The surface this nanobody covered was a patch of strand bearing a leucine, a tyrosine and a histidine, bordered by helices and by loops containing proline, methionine and arginine. It belonged to a DUF3499 family protein from Acidimicrobiales. All the structures were computed, so every effect on binding is a prediction and not a measurement.

The target sequence was: MRRSCARPGCGEPAVVTLSYDYRAATVWLEPLAPEAHPMTHDLCERHAARTAPPRGWQLVMGSATPARPEPLLAS

The starting nanobody was: QVQLVESGGGMVQPGGSLRLSCAASGFTDSHNFMHWVRRAPGKGPEWVSTINDDGRYTSYADSVEGRFTISRDNAKNTLYLQMNSLKPEDTALYYCAKDSFGDYGGLRYYWGQGTQVTVSS

Co-folded model of the target and the binder:
């Protein structure tokens, strides 16, 4: 199932997972994870690009994979 | 406009307890993540705890795990931090924070003005 951007009213497909690493004061933007997680946000490309970290935190882009990864197993 | 207001801070002896509250208002998205962050004298901000939008998932800094409990009441738009077994090193200005989408931008991080907690014998 395709997941949508977390911004209310957006409706575009999610392509990025946003997660917090609180100990490192870092916001990570990575290719959309295979499963949604309650402590992360799913974002479309546009809203991911406009995200700002808290003051004093880093914003780090992980390896970008534009296409969905195919599962190696039927899991 | 958007506002986060902390309350419940004060002075307490070591071993004591306090409960902090944070009232959120003016936000158009109702269920983003909320956080507690603290700033001790002479130090930078230290993350304390986070709770997800429906309150089912929580995370804590190692220094407070087992002593602090985060919770939220979404009907009242209020965040809580129950602090037990307080230590002098918990002395800090405690901020409520919320991630939220702006009207036309990406995810933004909003802070309150803080409530002071002082743990001293």
């Amino acid at each position: 199932m395709r997941r949508s951007c977390a911004r209310p009213g957006c409706g575009e497909p999610a392509v990025v997972t946003l997660s917090y690493d609180y100990r490192a004061a870092t916001v990570w933007l990575e290719p959309l994870a295979p499963e949604a997680h309650p402590m992360t946000h799913d974002l479309c490309e546009r809203h991911a690009a406009r995200t700002a970290p808290p003051r004093g935190w880093q914003l780090v882009m992980g390896s970008a994979t534009p296409a969905r990864p195919e599962p190696l197993l039927a899991s | 406009q958007v506002q986060l207001v902390e309350s419940g801070g004060g002075m307490v002896q070591p071993g004591g307890s306090l409960r902090l509250s944070c009232a959120a208002s003016g936000f158009t998205d109702s269920h983003n993540f909320m956080h507690w962050v603290r700033r001790a004298p002479g130090k930078g901000p230290e993350w304390v705890s986070t709770i997800n939008d429906d309150g089912r998932y929580t995370s804590y800094a190692d220094s407070v795990e087992g002593r602090f409990t985060i919770s939220r009441d979404n009907a009242k738009n209020t965040l809580y931090l129950q602090m037990n077994s307080l230590k002098p090193e918990d002395t800090a200005l405690y901020y409520c924070a919320k991630d939220s989408f702006g009207d036309y931008g990406g995810l933004r991080y909003y802070w309150g003005q803080g409530t002071q907690v002082t743990v001293s014998s």

Numbering ran sequentially along each chain, with no antibody scheme. At the outset, the binder's CDR3 made much of the contact: D99 hydrogen-bonded to target Y20 and H41, F101 lay against target A6, R7, P8 and L43, and L107 rested on target L18, H41 and T51. Further along, binder W47 and T50 met target Y22, and binder D62 formed a salt bridge with target R23. Each mutant was compared with the best design so far, which I will call the reference.

The first mutant was F33→H + Y109→W, and the modelled interface improved. In CDR1, the phenylalanine had lain against target Y20, M39, T40 and H41; histidine kept M39 and H41 and added a hydrogen bond to the backbone of target P38. In CDR3, tryptophan retained the tyrosine's contacts with target Y20 and P54, hydrogen-bonded to Y20 and reached target W57. Either ring could have helped by combining packing with a polar bond. Both mutations entered the reference.

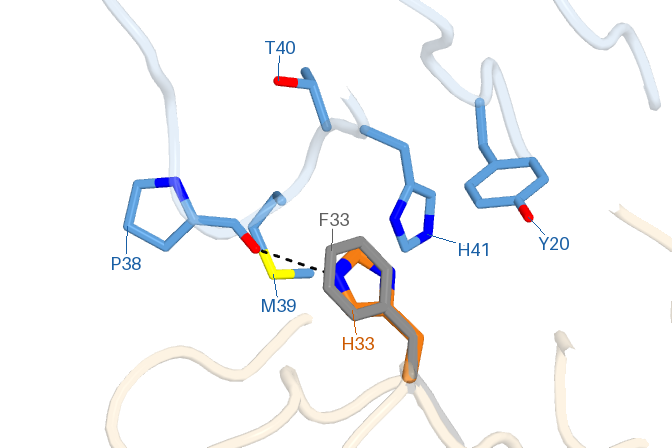
Binder F33→H, with the old side chain in gray, the new one in orange, and target Y20, P38, M39, T40 and H41 in blue. The close-ups each come from a single predicted structure, whose polar contacts are dashed; the text goes by what most predictions agree on, which may be fewer bonds.

With T50→F + L107→T, the modelled interface deteriorated sharply. Binder T50 in CDR2 had hydrogen-bonded to target Y22, while binder L107 had covered target L18 and H41 and made backbone bonds to target T51 and A52. The mutant could not be placed reliably, so I can only infer that losing a hydroxyl, a hydrophobic anchor or both was costly.

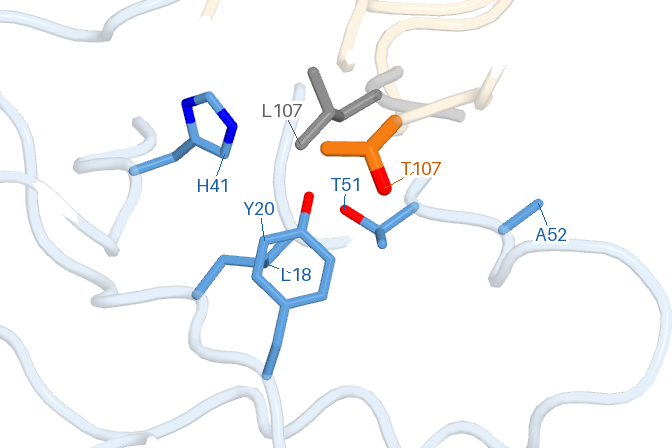
Binder L107→T beside target L18, Y20, H41, T51 and A52.

H35→F + G106→W was computed to be unfavorable. Both binder positions went from marginal contact to real packing, F35 against target Y22 and W106 against target R50. Elsewhere, however, binder D99 stopped packing against target Y20, and binder L107 lost its backbone bond with target A52. The added bulk apparently disturbed contacts worth more than those it made.

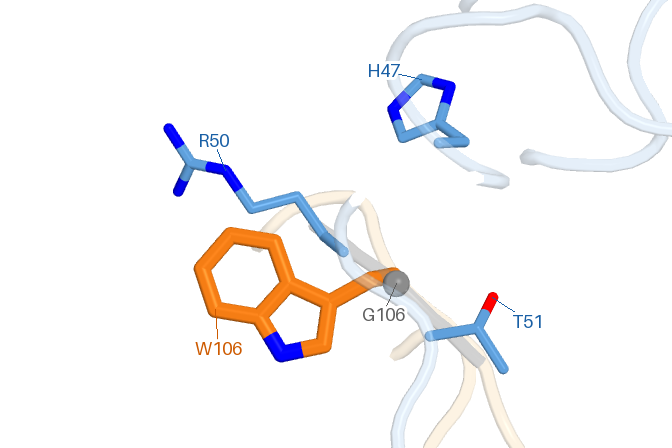
Binder G106→W with target H47, R50 and T51.

Next came D29→I + Y104→F, computed to be strongly unfavorable. Binder D29 had rested against target P8, and binder Y104 had only grazed target R50. Both mutations removed polar groups, but no dependable model of the complex emerged, and those modest contacts did not explain so large a loss.

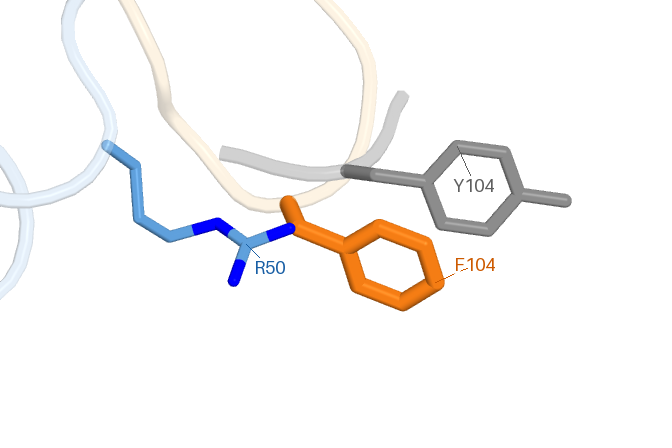
Binder Y104→F next to target R50.

The modelled interface deteriorated greatly with N52→T + G106→L. Binder N52 had brushed target P38 and M39, and binder G106 had skimmed target H47, R50 and T51. The mutant's placement was uncertain. Glycine allows backbone shapes that other residues resist, so replacing it may have distorted CDR3, although the threonine could also have contributed.

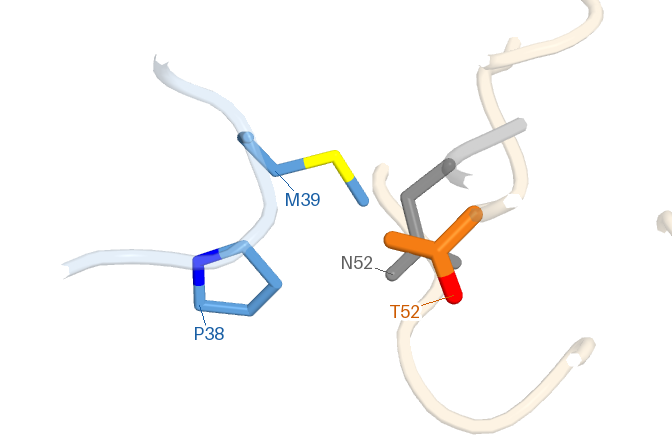
Binder N52→T near target P38 and M39.

T50→F + D103→G was computed to be unfavorable. Binder position 50 gave up its hydrogen bond and packing with target Y22 and met target P38 and M39 instead. Binder G103 bonded through its backbone to target R7, which the aspartate had hardly reached. The whole nanobody shifted, gaining some packing but losing the salt bridge from its D62 to target R23, along with the packing of its D99 and F101 against target Y20 and A6, respectively. That seems to have been a poor exchange.

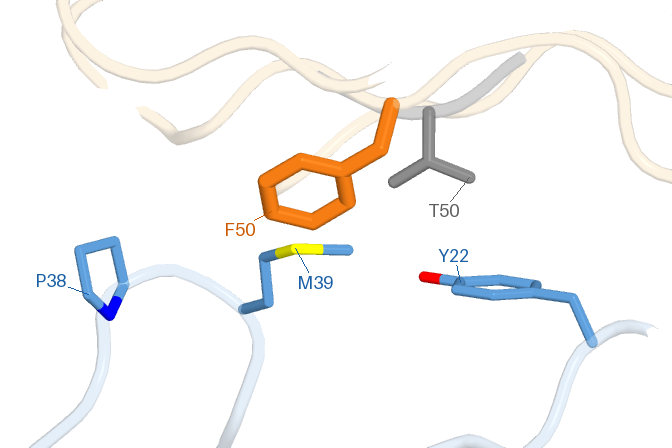
Binder T50→F among target Y22, P38 and M39.

With T50→Y + D103→W, the modelled interface also deteriorated. Large rings replaced the threonine that had bonded to target Y22 and the aspartate at the fringe of target R7. There was no trustworthy structure to inspect, but every mutant with an aromatic residue at binder position 50 had lost ground, hinting at limited room there.

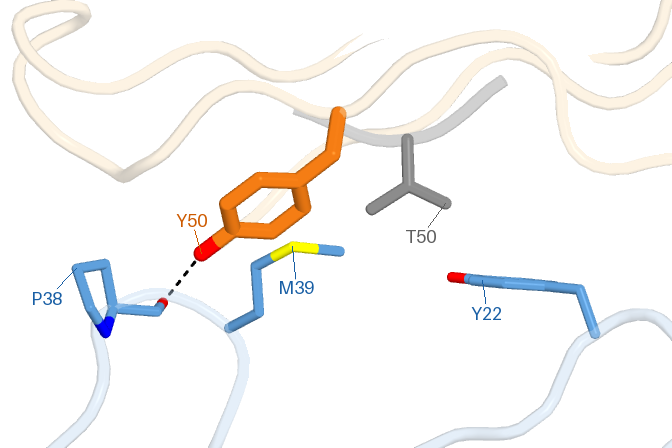
Binder T50→Y among target Y22, P38 and M39.

The pair N52→V + G106→S was computed to be highly unfavorable. The original residues had made only glancing contact, the asparagine with target P38 and M39 and the glycine with target H47, R50 and T51, and the mutant found no convincing position. Serine is small, so crowding seemed a less likely explanation than a need for the glycine's backbone freedom or the asparagine's amide.

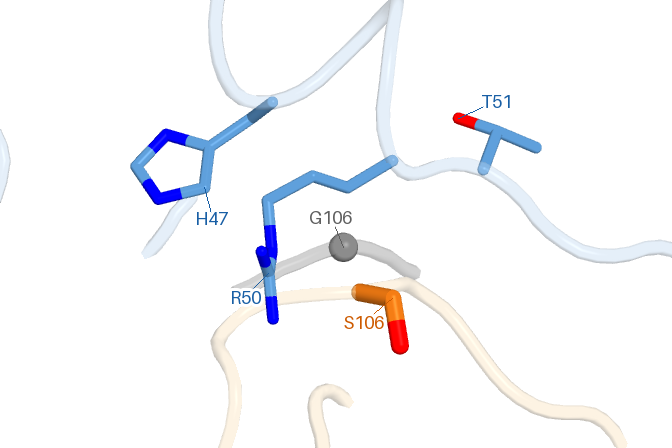
Binder G106→S with target H47, R50 and T51.

Y57→V + G106→W made the modelled interface deteriorate severely. Binder Y57 had spread its ring over target P38 and M39, a span that valine would struggle to cover, and the glycine near target R50 was again replaced. The new contacts could not be established, leaving both mutations under suspicion.

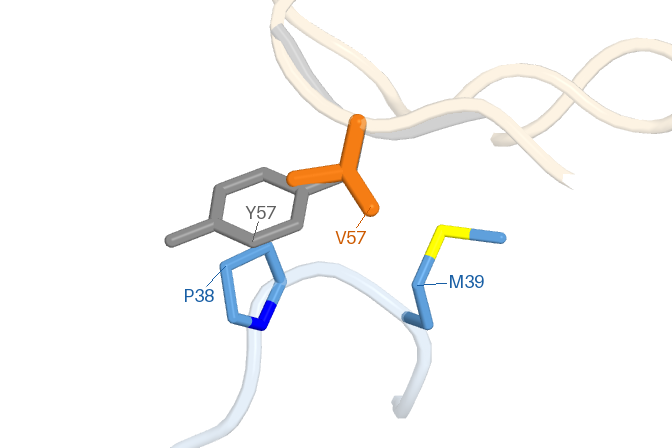
Binder Y57→V near target P38 and M39, with the mutant laid onto the earlier design's pose.

For D99→L + L107→K, the computed result was strongly unfavorable. Leucine could not supply the aspartate's hydrogen bonds to target Y20 and H41, and lysine put a charge where a hydrocarbon side chain had covered target L18 and H41. No reliable complex was obtained, but a mismatch of polarity at either site was a plausible cause.

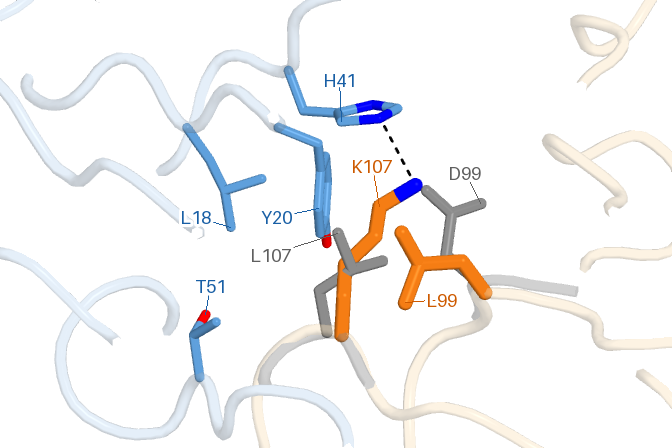
Binder D99→L + L107→K with target L18, Y20, H41 and T51.

Then came S59→I + Y104→D, and the modelled interface improved. The serine in CDR2 had made no consistent contact, whereas isoleucine reached target Y22, M39 and A74. In CDR3, the tyrosine had only grazed target R50; aspartate packed against it and formed a hydrogen bond through its own backbone. Added hydrophobic coverage and a negative charge near an arginine were both reasonable explanations. The two mutations were carried forward together.

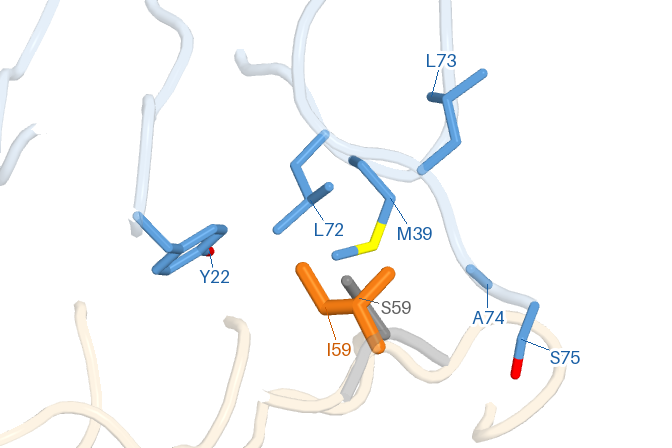
Binder S59→I with target Y22, M39 and L72 through S75.

H31→N + R56→Y left the modelled interface essentially unchanged. Neither original residue had held a lasting contact. Afterwards, binder N31 just brushed target A6 and H41, and binder Y56 still had no regular partner, which fitted the neutral result. Neither mutation was kept.

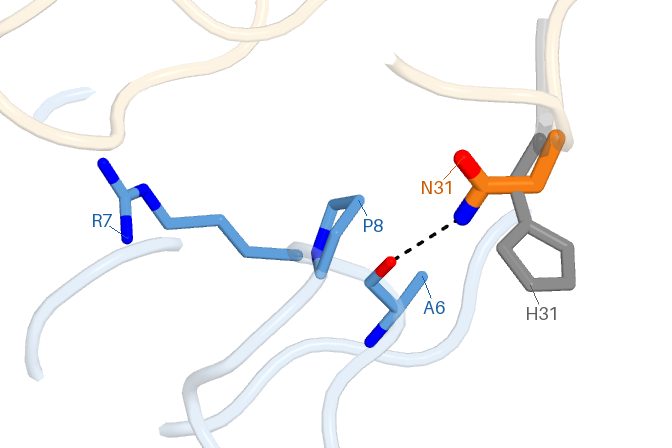
Binder H31→N near target A6, R7 and P8.

T58→S + I59→T was computed to be about neutral, and the reference stood. Binder position 58 lost its faint contact with target A74 and S75, while T59 held on to target Y22 but let go of target M39 and A74. Those outer contacts appeared dispensable, at least in this pairing.

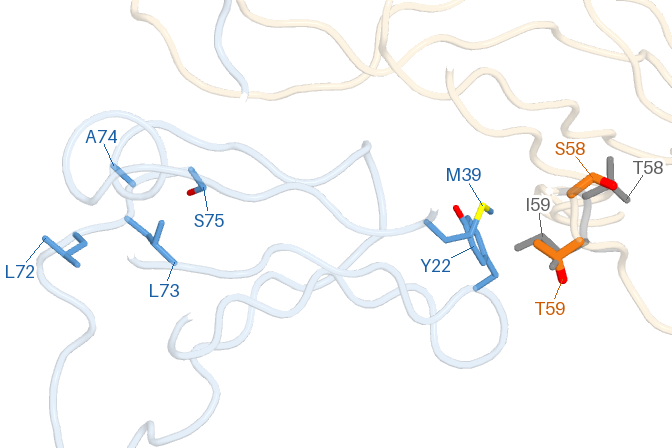
Binder T58→S + I59→T with target Y22, M39 and L72 through S75.

The modelled interface deteriorated with Y57→D + D103→L. Binder D57 still lay against target P38 and M39, as the tyrosine had, while position 103 lost its slight contact with target R7. A carboxylate is generally a poorer partner for proline and methionine than an aromatic ring, so the same neighbors may have offered less, though the leucine's effect was not separated out.

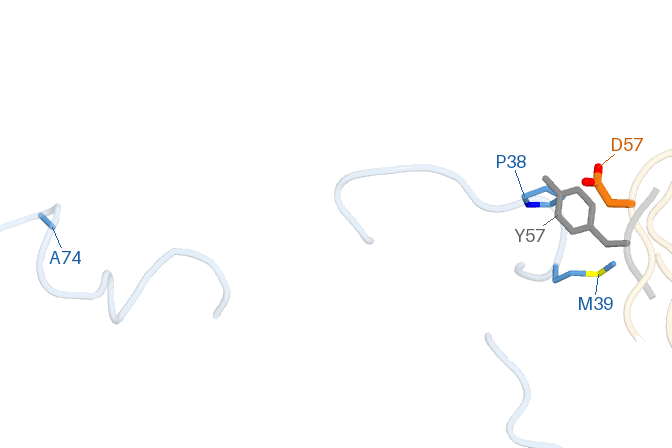
Binder Y57→D beside target P38, M39 and A74.

With H31→N + N32→Y, the modelled interface improved greatly. Binder N31 came within light contact of target P38, T40 and H41, where the histidine had had no stable partner, and position 32 grazed target H41 both before and after. Elsewhere, binder Y57 gained packing against target H37. These small changes did not account for the size of the gain. H31→N had already appeared in a neutral mutant, which pointed toward the tyrosine or the combination without settling the matter. Both joined the reference.

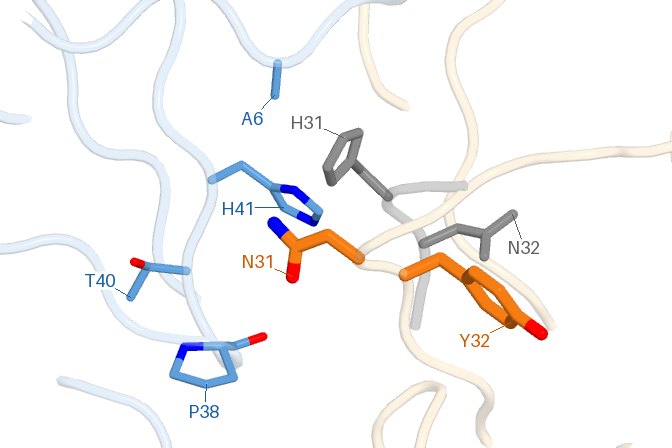
Binder H31→N + N32→Y with target A6, P38, T40 and H41.

D99→T + G105→S was computed to be very unfavorable. Threonine still touched target Y20, but the aspartate's hydrogen bonds to target Y20 and H41 were gone. Binder S105 stayed peripheral, like the glycine before it. Binder G106 gained a backbone bond with target R50, while binder D104 stopped packing there. The missing bonds at position 99 were the likeliest cause, in keeping with the earlier leucine mutant.

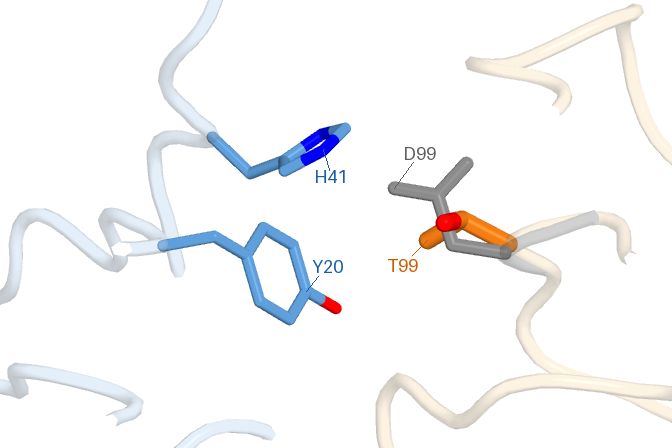
Binder D99→T facing target Y20 and H41.

Under I59→F + D104→V, the modelled interface deteriorated. In this reference, binder I59 had lain against target Y22 and L72; phenylalanine met target M39 instead. Valine made a backbone hydrogen bond to target R50 but lacked the aspartate's packing and charge, and binder R108 lost its bond to that arginine's backbone. New contacts from binder H33 to target Y20 and binder G102 to target R7 evidently did not compensate.

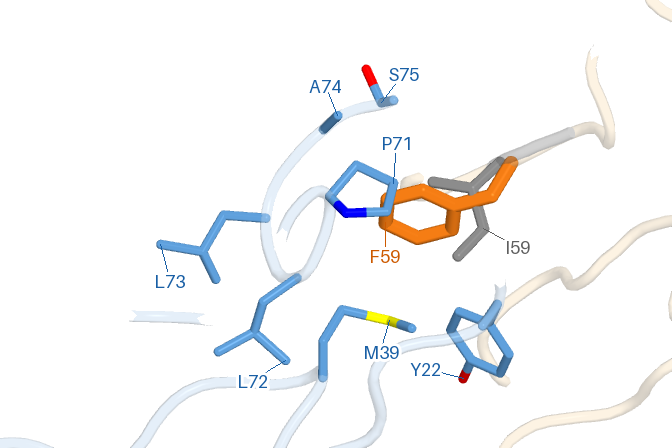
Binder I59→F with target Y22, M39 and P71 through S75.

T58→N + G105→Y was computed to be strongly unfavorable. Binder position 58 lost its light touch on target L73 and S75, and position 105 went from skimming target R7 and H47 to skimming target R50. Binder I59 gained target M39, and binder F101 traded target P8 for L18 and H41, while binder D99 and D104 lost their packing against target Y20 and R50, respectively. The ring may have forced CDR3 to rearrange.

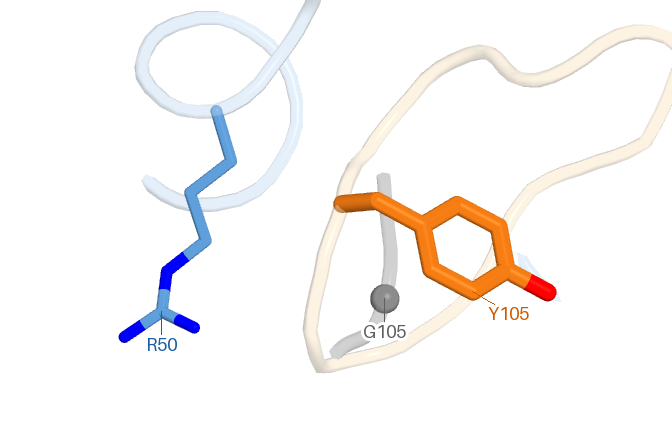
Binder G105→Y near target R50, with the old binder laid onto the new pose.

The best design overall therefore carried H31→N + N32→Y + F33→H + S59→I + Y104→D + Y109→W. Its interface was modelled with confidence and was greatly improved over the start.

Its sequence was: QVQLVESGGGMVQPGGSLRLSCAASGFTDSNYHMHWVRRAPGKGPEWVSTINDDGRYTIYADSVEGRFTISRDNAKNTLYLQMNSLKPEDTALYYCAKDSFGDDGGLRWYWGQGTQVTVSS

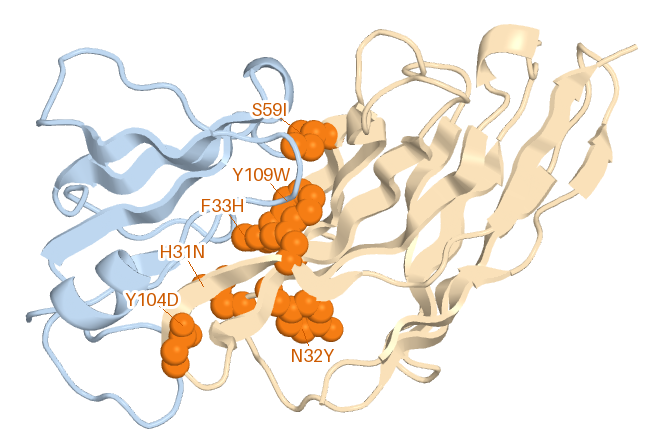
The whole final complex, with the target in pale blue, the binder in pale orange and the side chains that differ from the start as orange spheres.

So what did this target want from a binder? At the center, the predictions favored an aspartate at binder position 99 to bond with target Y20 and H41, flanked by hydrophobic F101 and L107. They favored rings that both packed and hydrogen-bonded, with binder H33 at target P38 and M39 and binder W109 at target Y20, P54 and W57. Around target Y22, the preferred binder had W47, a small threonine at 50 and a branched isoleucine or threonine at 59. An aromatic binder Y57 covered target H37 through M39, and acidic binder D62 and D104 met target R23 and R50. Binder N31 and Y32 were favored together, for reasons the contacts left unclear. One possible liability remained in binder R39, close to the like charge of target R55.

Because the mutations came in pairs, the warnings about single positions remain inferences. The predictions argued against aromatic bulk at binder position 50, removing the ring at 57 or the carboxylate at 99, putting polar residues at 107, and replacing N52, D103 or the glycines at 105 and 106. Above all, they favored adding contacts at the rim only while the central ones stayed intact.